# Editing a nanobody against a BrnT family toxin

The target is a bacterial BrnT family toxin: MCFLRRCQSPQWDESFDPAEDLSNQGKHGVSLALAVELDWEAARVWVDERIEYGEARMIALAPKTGILYYVAFVDRSRARRIISLRHANRREVKHYVQRF

The starting binder is a nanobody: QVQLQESGGGLVQPGGSLRLSCAASGDISKFILMGWYRQSPGKQRELVATIFSGGNTYHVYSVKGRFTISRENAKNAWYLQMNSLKPEDTGVYYCHALGSRLRDSWGQGTQVTVSS

The site combines a target helix with neighboring strands and loops. The binder's CDR2 and framework cover the helix around target Val93 and Val97, CDR1 reaches target Pro63 and Tyr96, and CDR3 meets target Ala42 in an acidic loop and Arg99 near the C-terminus. Numbering is sequential along each chain, not by an antibody scheme.

All structures and binding effects here are computed, not measured. Each variant is built on the baseline, the best design so far, and compared with it. Edited residues always belong to the binder.

## 1. Arg101→His + Leu102→Asn

In CDR3, Arg101 has no lasting contact, while Leu102 rests on target Ala42. Predicted binding is greatly enhanced by this pair, which enters the baseline.

His101 hydrogen-bonds to target Glu41, and Asn102 lies against Glu41 and Ala42. Binder Leu33 leaves target Val97 and, with binder Tyr37 and His96, gains contact with target Phe100. Asparagine may suit the acidic loop better than leucine, though neither edit is tested alone.

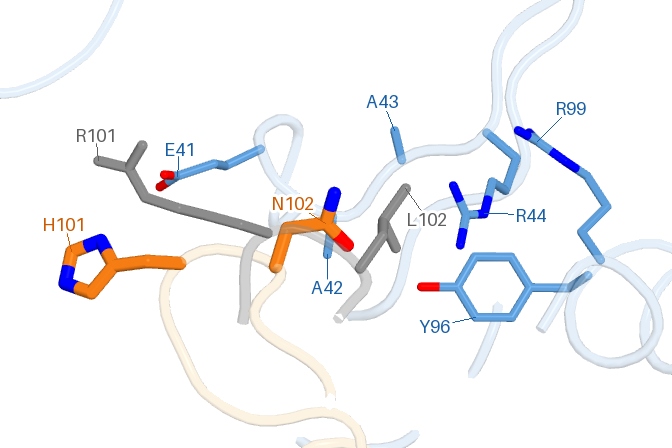
Arg101→His + Leu102→Asn near target Glu41 and Ala42, with old side chains gray, new ones orange and target residues blue. Dashes in these pictures mark polar contacts in a single prediction; some don't hold up in repeat predictions, and the text doesn't count them.

## 2. Ile32→Tyr + Asp104→Gln

Ile32 in CDR1 touches target Pro63, and Asp104 in CDR3 now only grazes target Phe100. These edits favor modelled binding and are carried forward.

Tyr32 spans target Pro63, Thr65 and Asp39, hydrogen-bonding to the last, while Gln104 settles against target Phe100. Binder Arg45, Ser53 and His101 gain hydrogen bonds to target Phe100, Gly66 and Asp39, respectively, although binder Asn102 loses target Glu41. Tyrosine plausibly supplies both a broad ring and a donor for the acid, and neutral glutamine may sit beside phenylalanine more easily than charged aspartate.

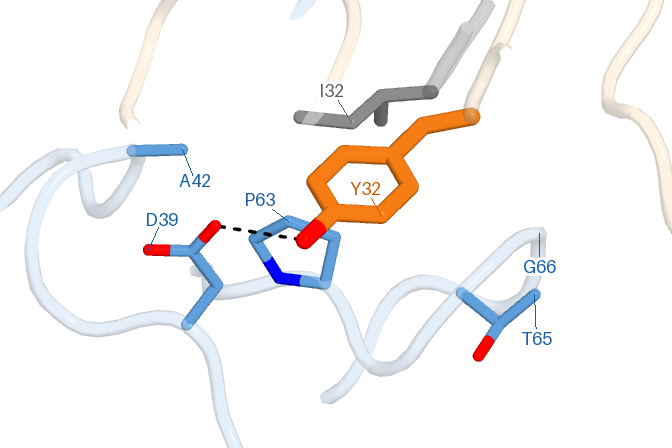
Ile32→Tyr near target Asp39, Pro63 and Thr65.

## 3. Tyr58→Gln + Ser100→Asp + Gln104→Phe

Tyr58 in CDR2 lies across target Arg90, Val93 and Lys94. In CDR3, Ser100 brushes target Asp39 and Gln104 contacts target Phe100. This variant is predicted to engage far less tightly than the baseline.

No reliable pose emerges, so new contacts are unknown. Losing the ring on the helix, or placing an acid near target Asp39, could be responsible.

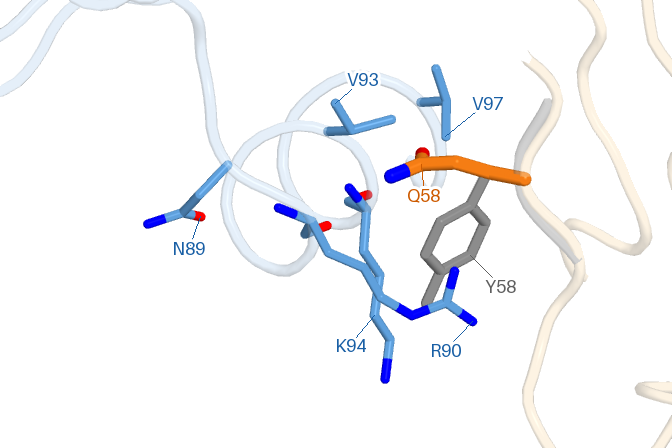
Tyr58→Gln, overlaid on the baseline pose, near target Arg90, Val93 and Lys94.

## 4. Tyr58→His + Leu98→Ile + His101→Arg

Tyr58 covers the helix, Leu98 in CDR3 contacts target Tyr96 and Phe100, and His101 hydrogen-bonds to target Asp39 and Glu41. Think of this combination as a large downgrade to predicted binding.

The binder cannot be placed with confidence. A smaller ring at 58 or altered branching at 98 might loosen the fit, but the three effects cannot be separated.

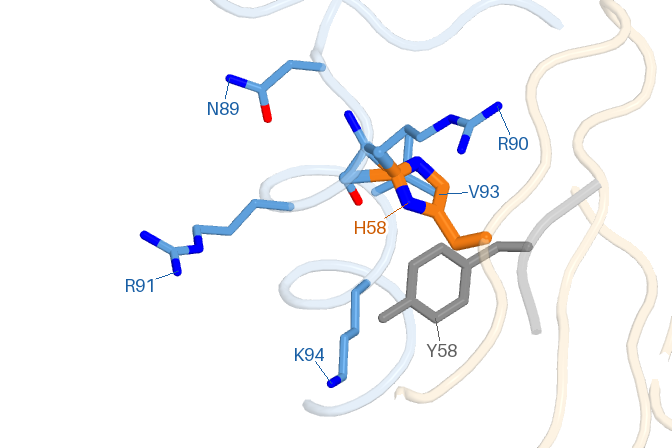
Tyr58→His near target Arg90, Val93 and Lys94.

## 5. Ser53→Thr + Gly99→Leu + His101→Arg

Ser53 in CDR2 hydrogen-bonds to the backbone of target Gly66. In CDR3, Gly99 has no stable partner, and His101 bonds to target Asp39 and Glu41. Versus the baseline, this variant is predicted to bind better, and all three edits are kept.

Arg101 forms a salt bridge with target Glu41 and retains the backbone bond to Asp39. Thr53 only skims target Gly66, Leu99 finds no partner, and binder Tyr37 and Arg45 lose target Phe100. Charge pairing is a plausible explanation, though it is not isolated. The starting design's Arg101 lacked this bridge, suggesting that its surroundings matter.

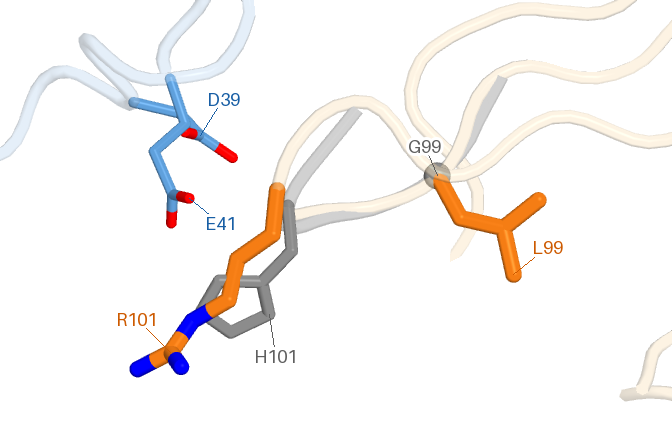
Gly99→Leu + His101→Arg with target Asp39 and Glu41.

## 6. Tyr32→Ser + Ser100→Arg

Tyr32 bonds to target Asp39 and covers Pro63 and Thr65, while binder Ser100 scarcely reaches that aspartate. Computed binding is diminished by these edits.

Ser32 keeps only target Pro63, and Arg100 remains marginal despite its complementary charge. Serine has a hydroxyl but probably lacks the reach to use it here.

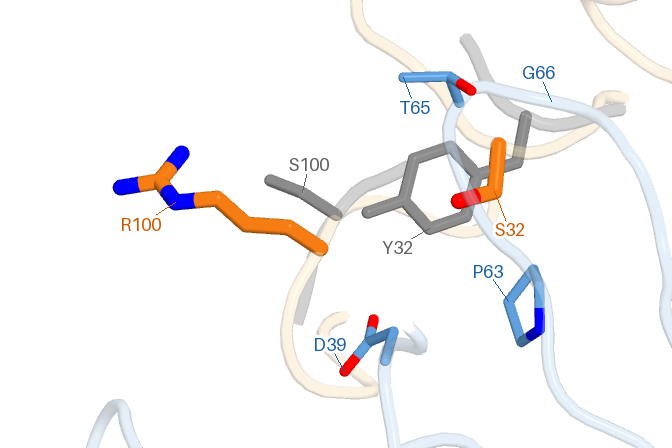
Tyr32→Ser + Ser100→Arg near target Asp39, Pro63 and Thr65.

## 7. Tyr32→Leu + Gly54→Leu

Tyr32 links target Asp39, Pro63 and Thr65, and Gly54 in CDR2 shares a backbone-to-backbone hydrogen bond with target Gly66. The two leucines strongly disfavor predicted binding.

The pose is uncertain. Leucine cannot replace tyrosine's hydrogen bond, and a side chain at 54 may crowd the closely approaching backbones.

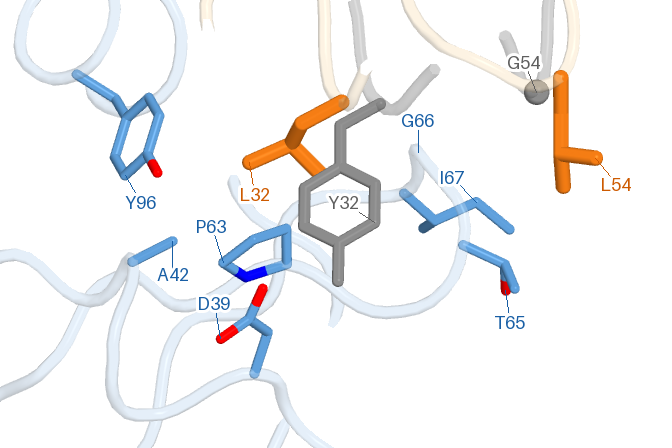
Tyr32→Leu + Gly54→Leu near target Asp39, Pro63 and Gly66.

## 8. Thr50→Leu + Tyr58→Gln

Both CDR2 residues face the helix, Thr50 at target Val97 and Tyr58 at target Arg90, Val93 and Lys94. The binder bearing these edits is expected to engage much less tightly than the baseline.

No dependable complex is obtained. Leucine may be too bulky for its space, while glutamine lacks tyrosine's broad packing surface.

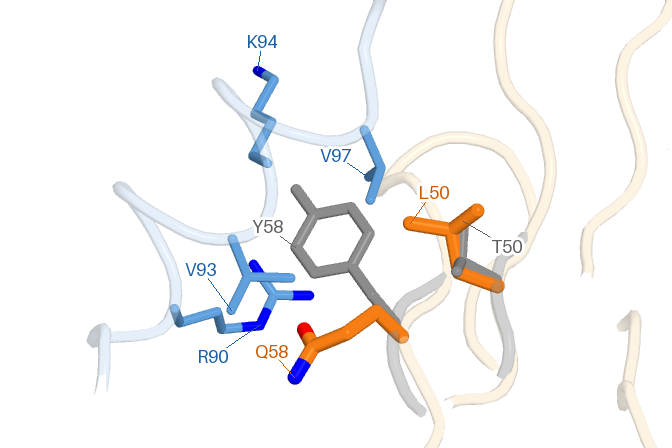
Thr50→Leu + Tyr58→Gln, overlaid on the baseline pose, near target Arg90, Val93 and Val97.

## 9. Leu33→Pro + Gly54→Asn

Leu33 in CDR1 nestles against target Tyr96 and Phe100, and Gly54 bonds to target Gly66. Think of this pair as a major downgrade to modelled binding.

The binder's placement is unresolved. Both edits restrict backbone freedom, so distorted loops are a possible cause.

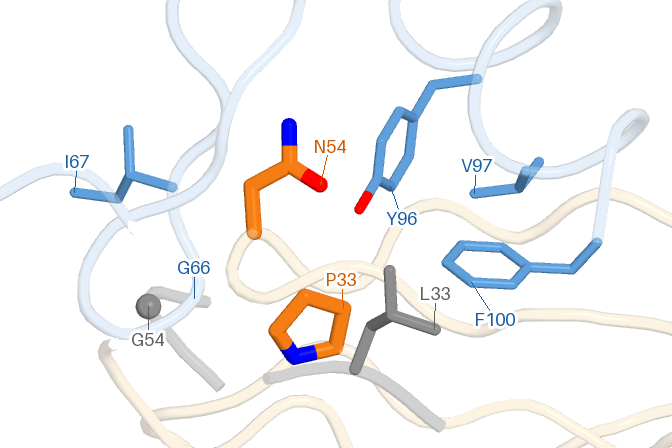
Leu33→Pro + Gly54→Asn near target Gly66, Tyr96 and Phe100.

## 10. Tyr32→Ile + Asn102→Leu + Gln104→Asp

These edits restore starting residues at positions now touching target Asp39, Ala42 and Phe100, respectively. Versus the baseline, the variant is predicted to bind far worse.

Ile32 retains only target Pro63, Leu102 has no persistent contact, and Asp104 just grazes target Phe100. Binder Arg101 loses its backbone bond to target Asp39. New contacts from binder Phe52 to target Tyr96 and from Arg101 to target Ala42 evidently do not compensate. The result supports Tyr32, Asn102 and Gln104 as a group.

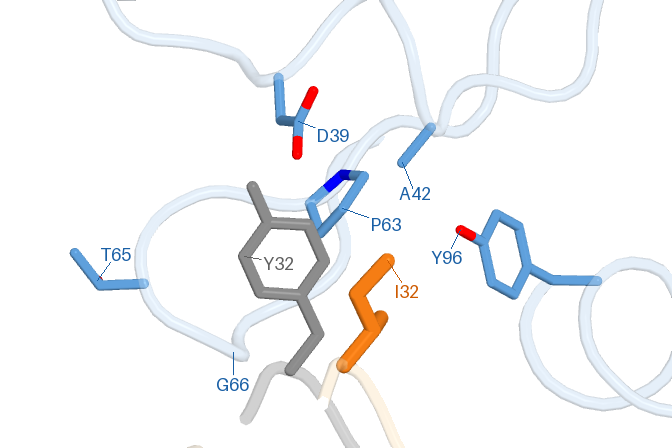
Tyr32→Ile near target Asp39, Pro63 and Thr65.

## 11. Leu33→Phe + Thr50→Met

Leu33 meets target Tyr96 and Phe100, and Thr50 meets target Val97. Predicted binding is sharply diminished by enlarging both.

There is no trustworthy pose to inspect. This hydrophobic patch may simply lack room for larger side chains.

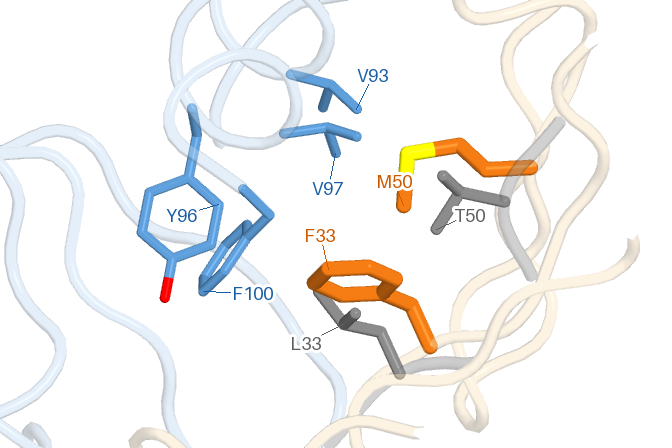
Leu33→Phe + Thr50→Met near target Tyr96, Val97 and Phe100.

## 12. Phe52→Val + Tyr58→Gln

Phe52 bridges target Gly66, Leu68, Val93 and Val97, while Tyr58 covers the adjoining helix surface. These CDR2 edits heavily disfavor computed binding.

The complex is poorly defined. Removing both rings probably strips away much of the nonpolar packing around target Val93.

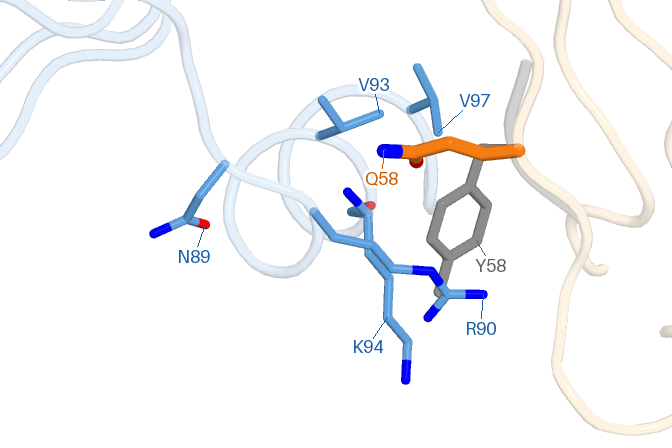
Tyr58→Gln, overlaid on the baseline pose, near target Arg90, Val93 and Lys94.

## 13. Tyr32→Ile + Gly54→Asn

Tyr32 and Gly54 hydrogen-bond to target Asp39 and Gly66, respectively. The edited binder is predicted to engage far less tightly than the baseline.

Both bonds disappear. Ile32 touches only target Pro63, and Asn54 leans on target Gly66 and Ile67. Binder Phe52 also loses target Leu68, and binder Asn102 loses target Ala42, suggesting that the disturbance spreads beyond the edited positions.

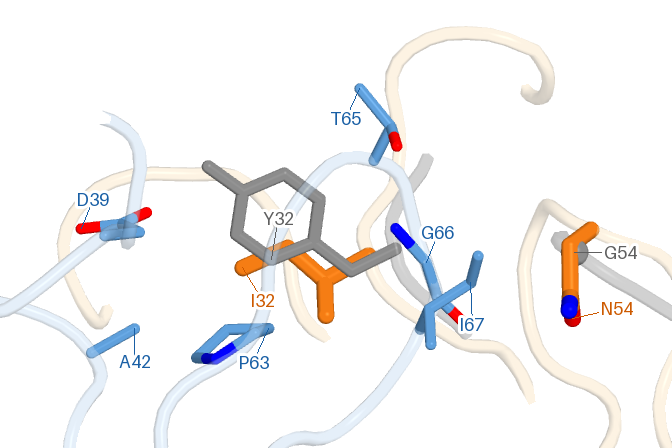
Tyr32→Ile + Gly54→Asn near target Asp39, Pro63, Gly66 and Ile67.

## 14. Thr53→Asn + Tyr58→Arg

Thr53 skims target Gly66, and Tyr58 lies on target Arg90, Val93 and Lys94. Think of these edits as a steep downgrade to expected binding.

The binder adopts a different pose, with Arg58 hydrogen-bonded to the backbone of target Tyr96 and Asn53 brushing target Arg90. Repulsion from target Arg90 and Lys94 may make the old location unsuitable for arginine.

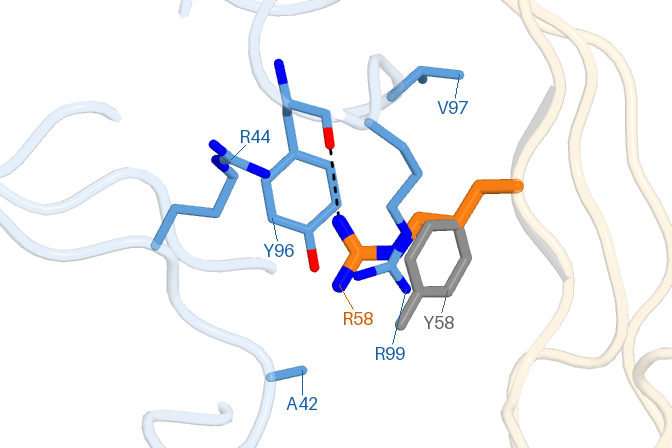
Tyr58→Arg, with the old binder overlaid on the new pose, near target Tyr96, Val97 and Arg99.

## 15. Tyr32→Ile + Tyr58→Asn

Tyr32 contacts target Asp39, Pro63 and Thr65, and Tyr58 contacts the helix. Versus the baseline, predicted binding is much worse.

No convincing pose is found. Losing both tyrosines plausibly weakens two separate parts of the interface at once.

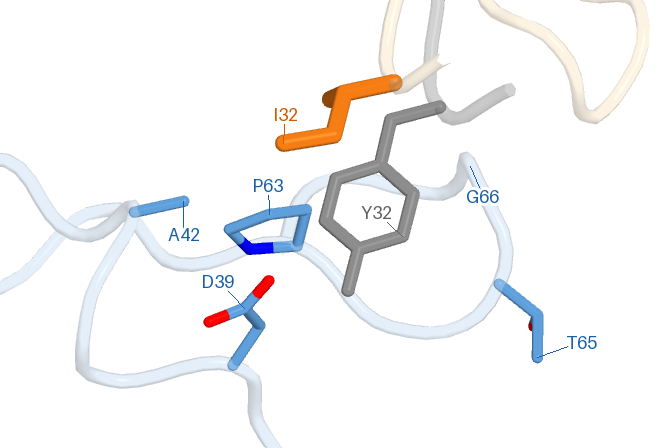
Tyr32→Ile beside target Asp39, Pro63 and Thr65.

## 16. Tyr32→Phe + Leu33→Thr + Leu98→Val

Tyr32 bonds to target Asp39, and both leucines press against target Tyr96 and Phe100. Modelled binding is greatly diminished by this combination.

The geometry remains uncertain. Phenylalanine lacks the bonding hydroxyl, and the shorter residues may fall short of the target's rings, so the loss cannot be assigned to one edit.

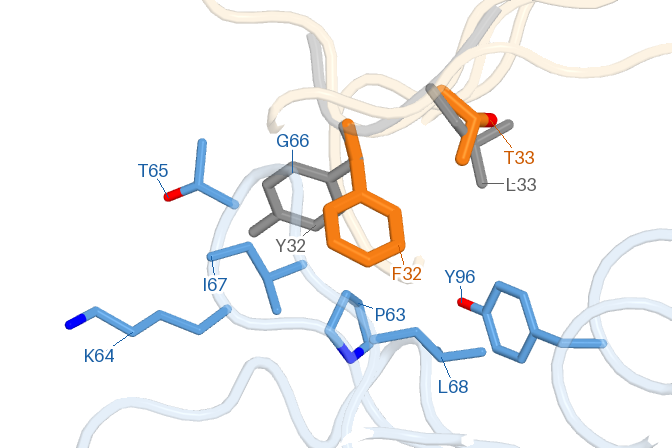
Tyr32→Phe + Leu33→Thr, overlaid on the baseline pose, near target Pro63, Thr65 and Tyr96.

## The final design

Variant 5 is the best overall: QVQLQESGGGLVQPGGSLRLSCAASGDISKFYLMGWYRQSPGKQRELVATIFTGGNTYHVYSVKGRFTISRENAKNAWYLQMNSLKPEDTGVYYCHALLSRNRQSWGQGTQVTVSS

It differs from the start by Ile32→Tyr + Ser53→Thr + Gly99→Leu + Leu102→Asn + Asp104→Gln, with position 101 back at arginine. Its interface is confidently modelled, and its predicted binding is far better than the starting design's.

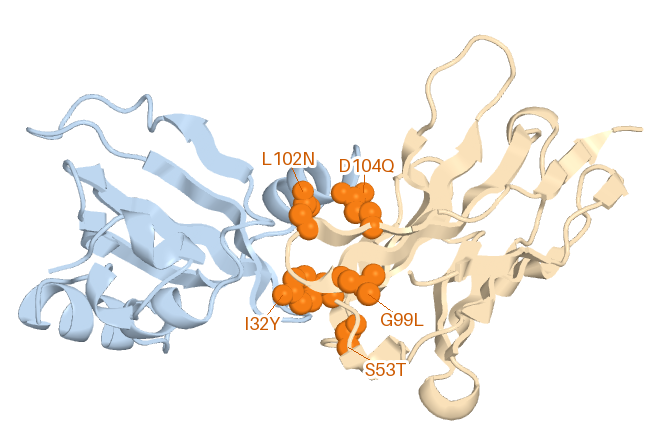
The final complex, with the target pale blue, the binder pale orange and side chains that differ from the start as orange spheres.

## What this target wants

At the acidic loop, the predictions favor polar partners with enough reach: binder Tyr32 for target Asp39, a positive Arg101 for target Glu41, and a compact Asn102 beside target Ala42. Around target Tyr96 and Phe100, they favor leucines at binder positions 33 and 98 and neutral glutamine at 104. Along the helix, they favor the binder's aromatic Phe52 and Tyr58 with a small Thr50, while binder Gly54 allows backbone pairing with target Gly66. Binder Thr53 and Leu99 have no clear contact role.

Because the edits came in groups, these preferences are inferences. The predictions argue against replacing the binder's tyrosines at 32 or 58, adding bulk at 50 or 54, reshaping the leucines at 33 or 98, and putting a negative charge beside target Phe100.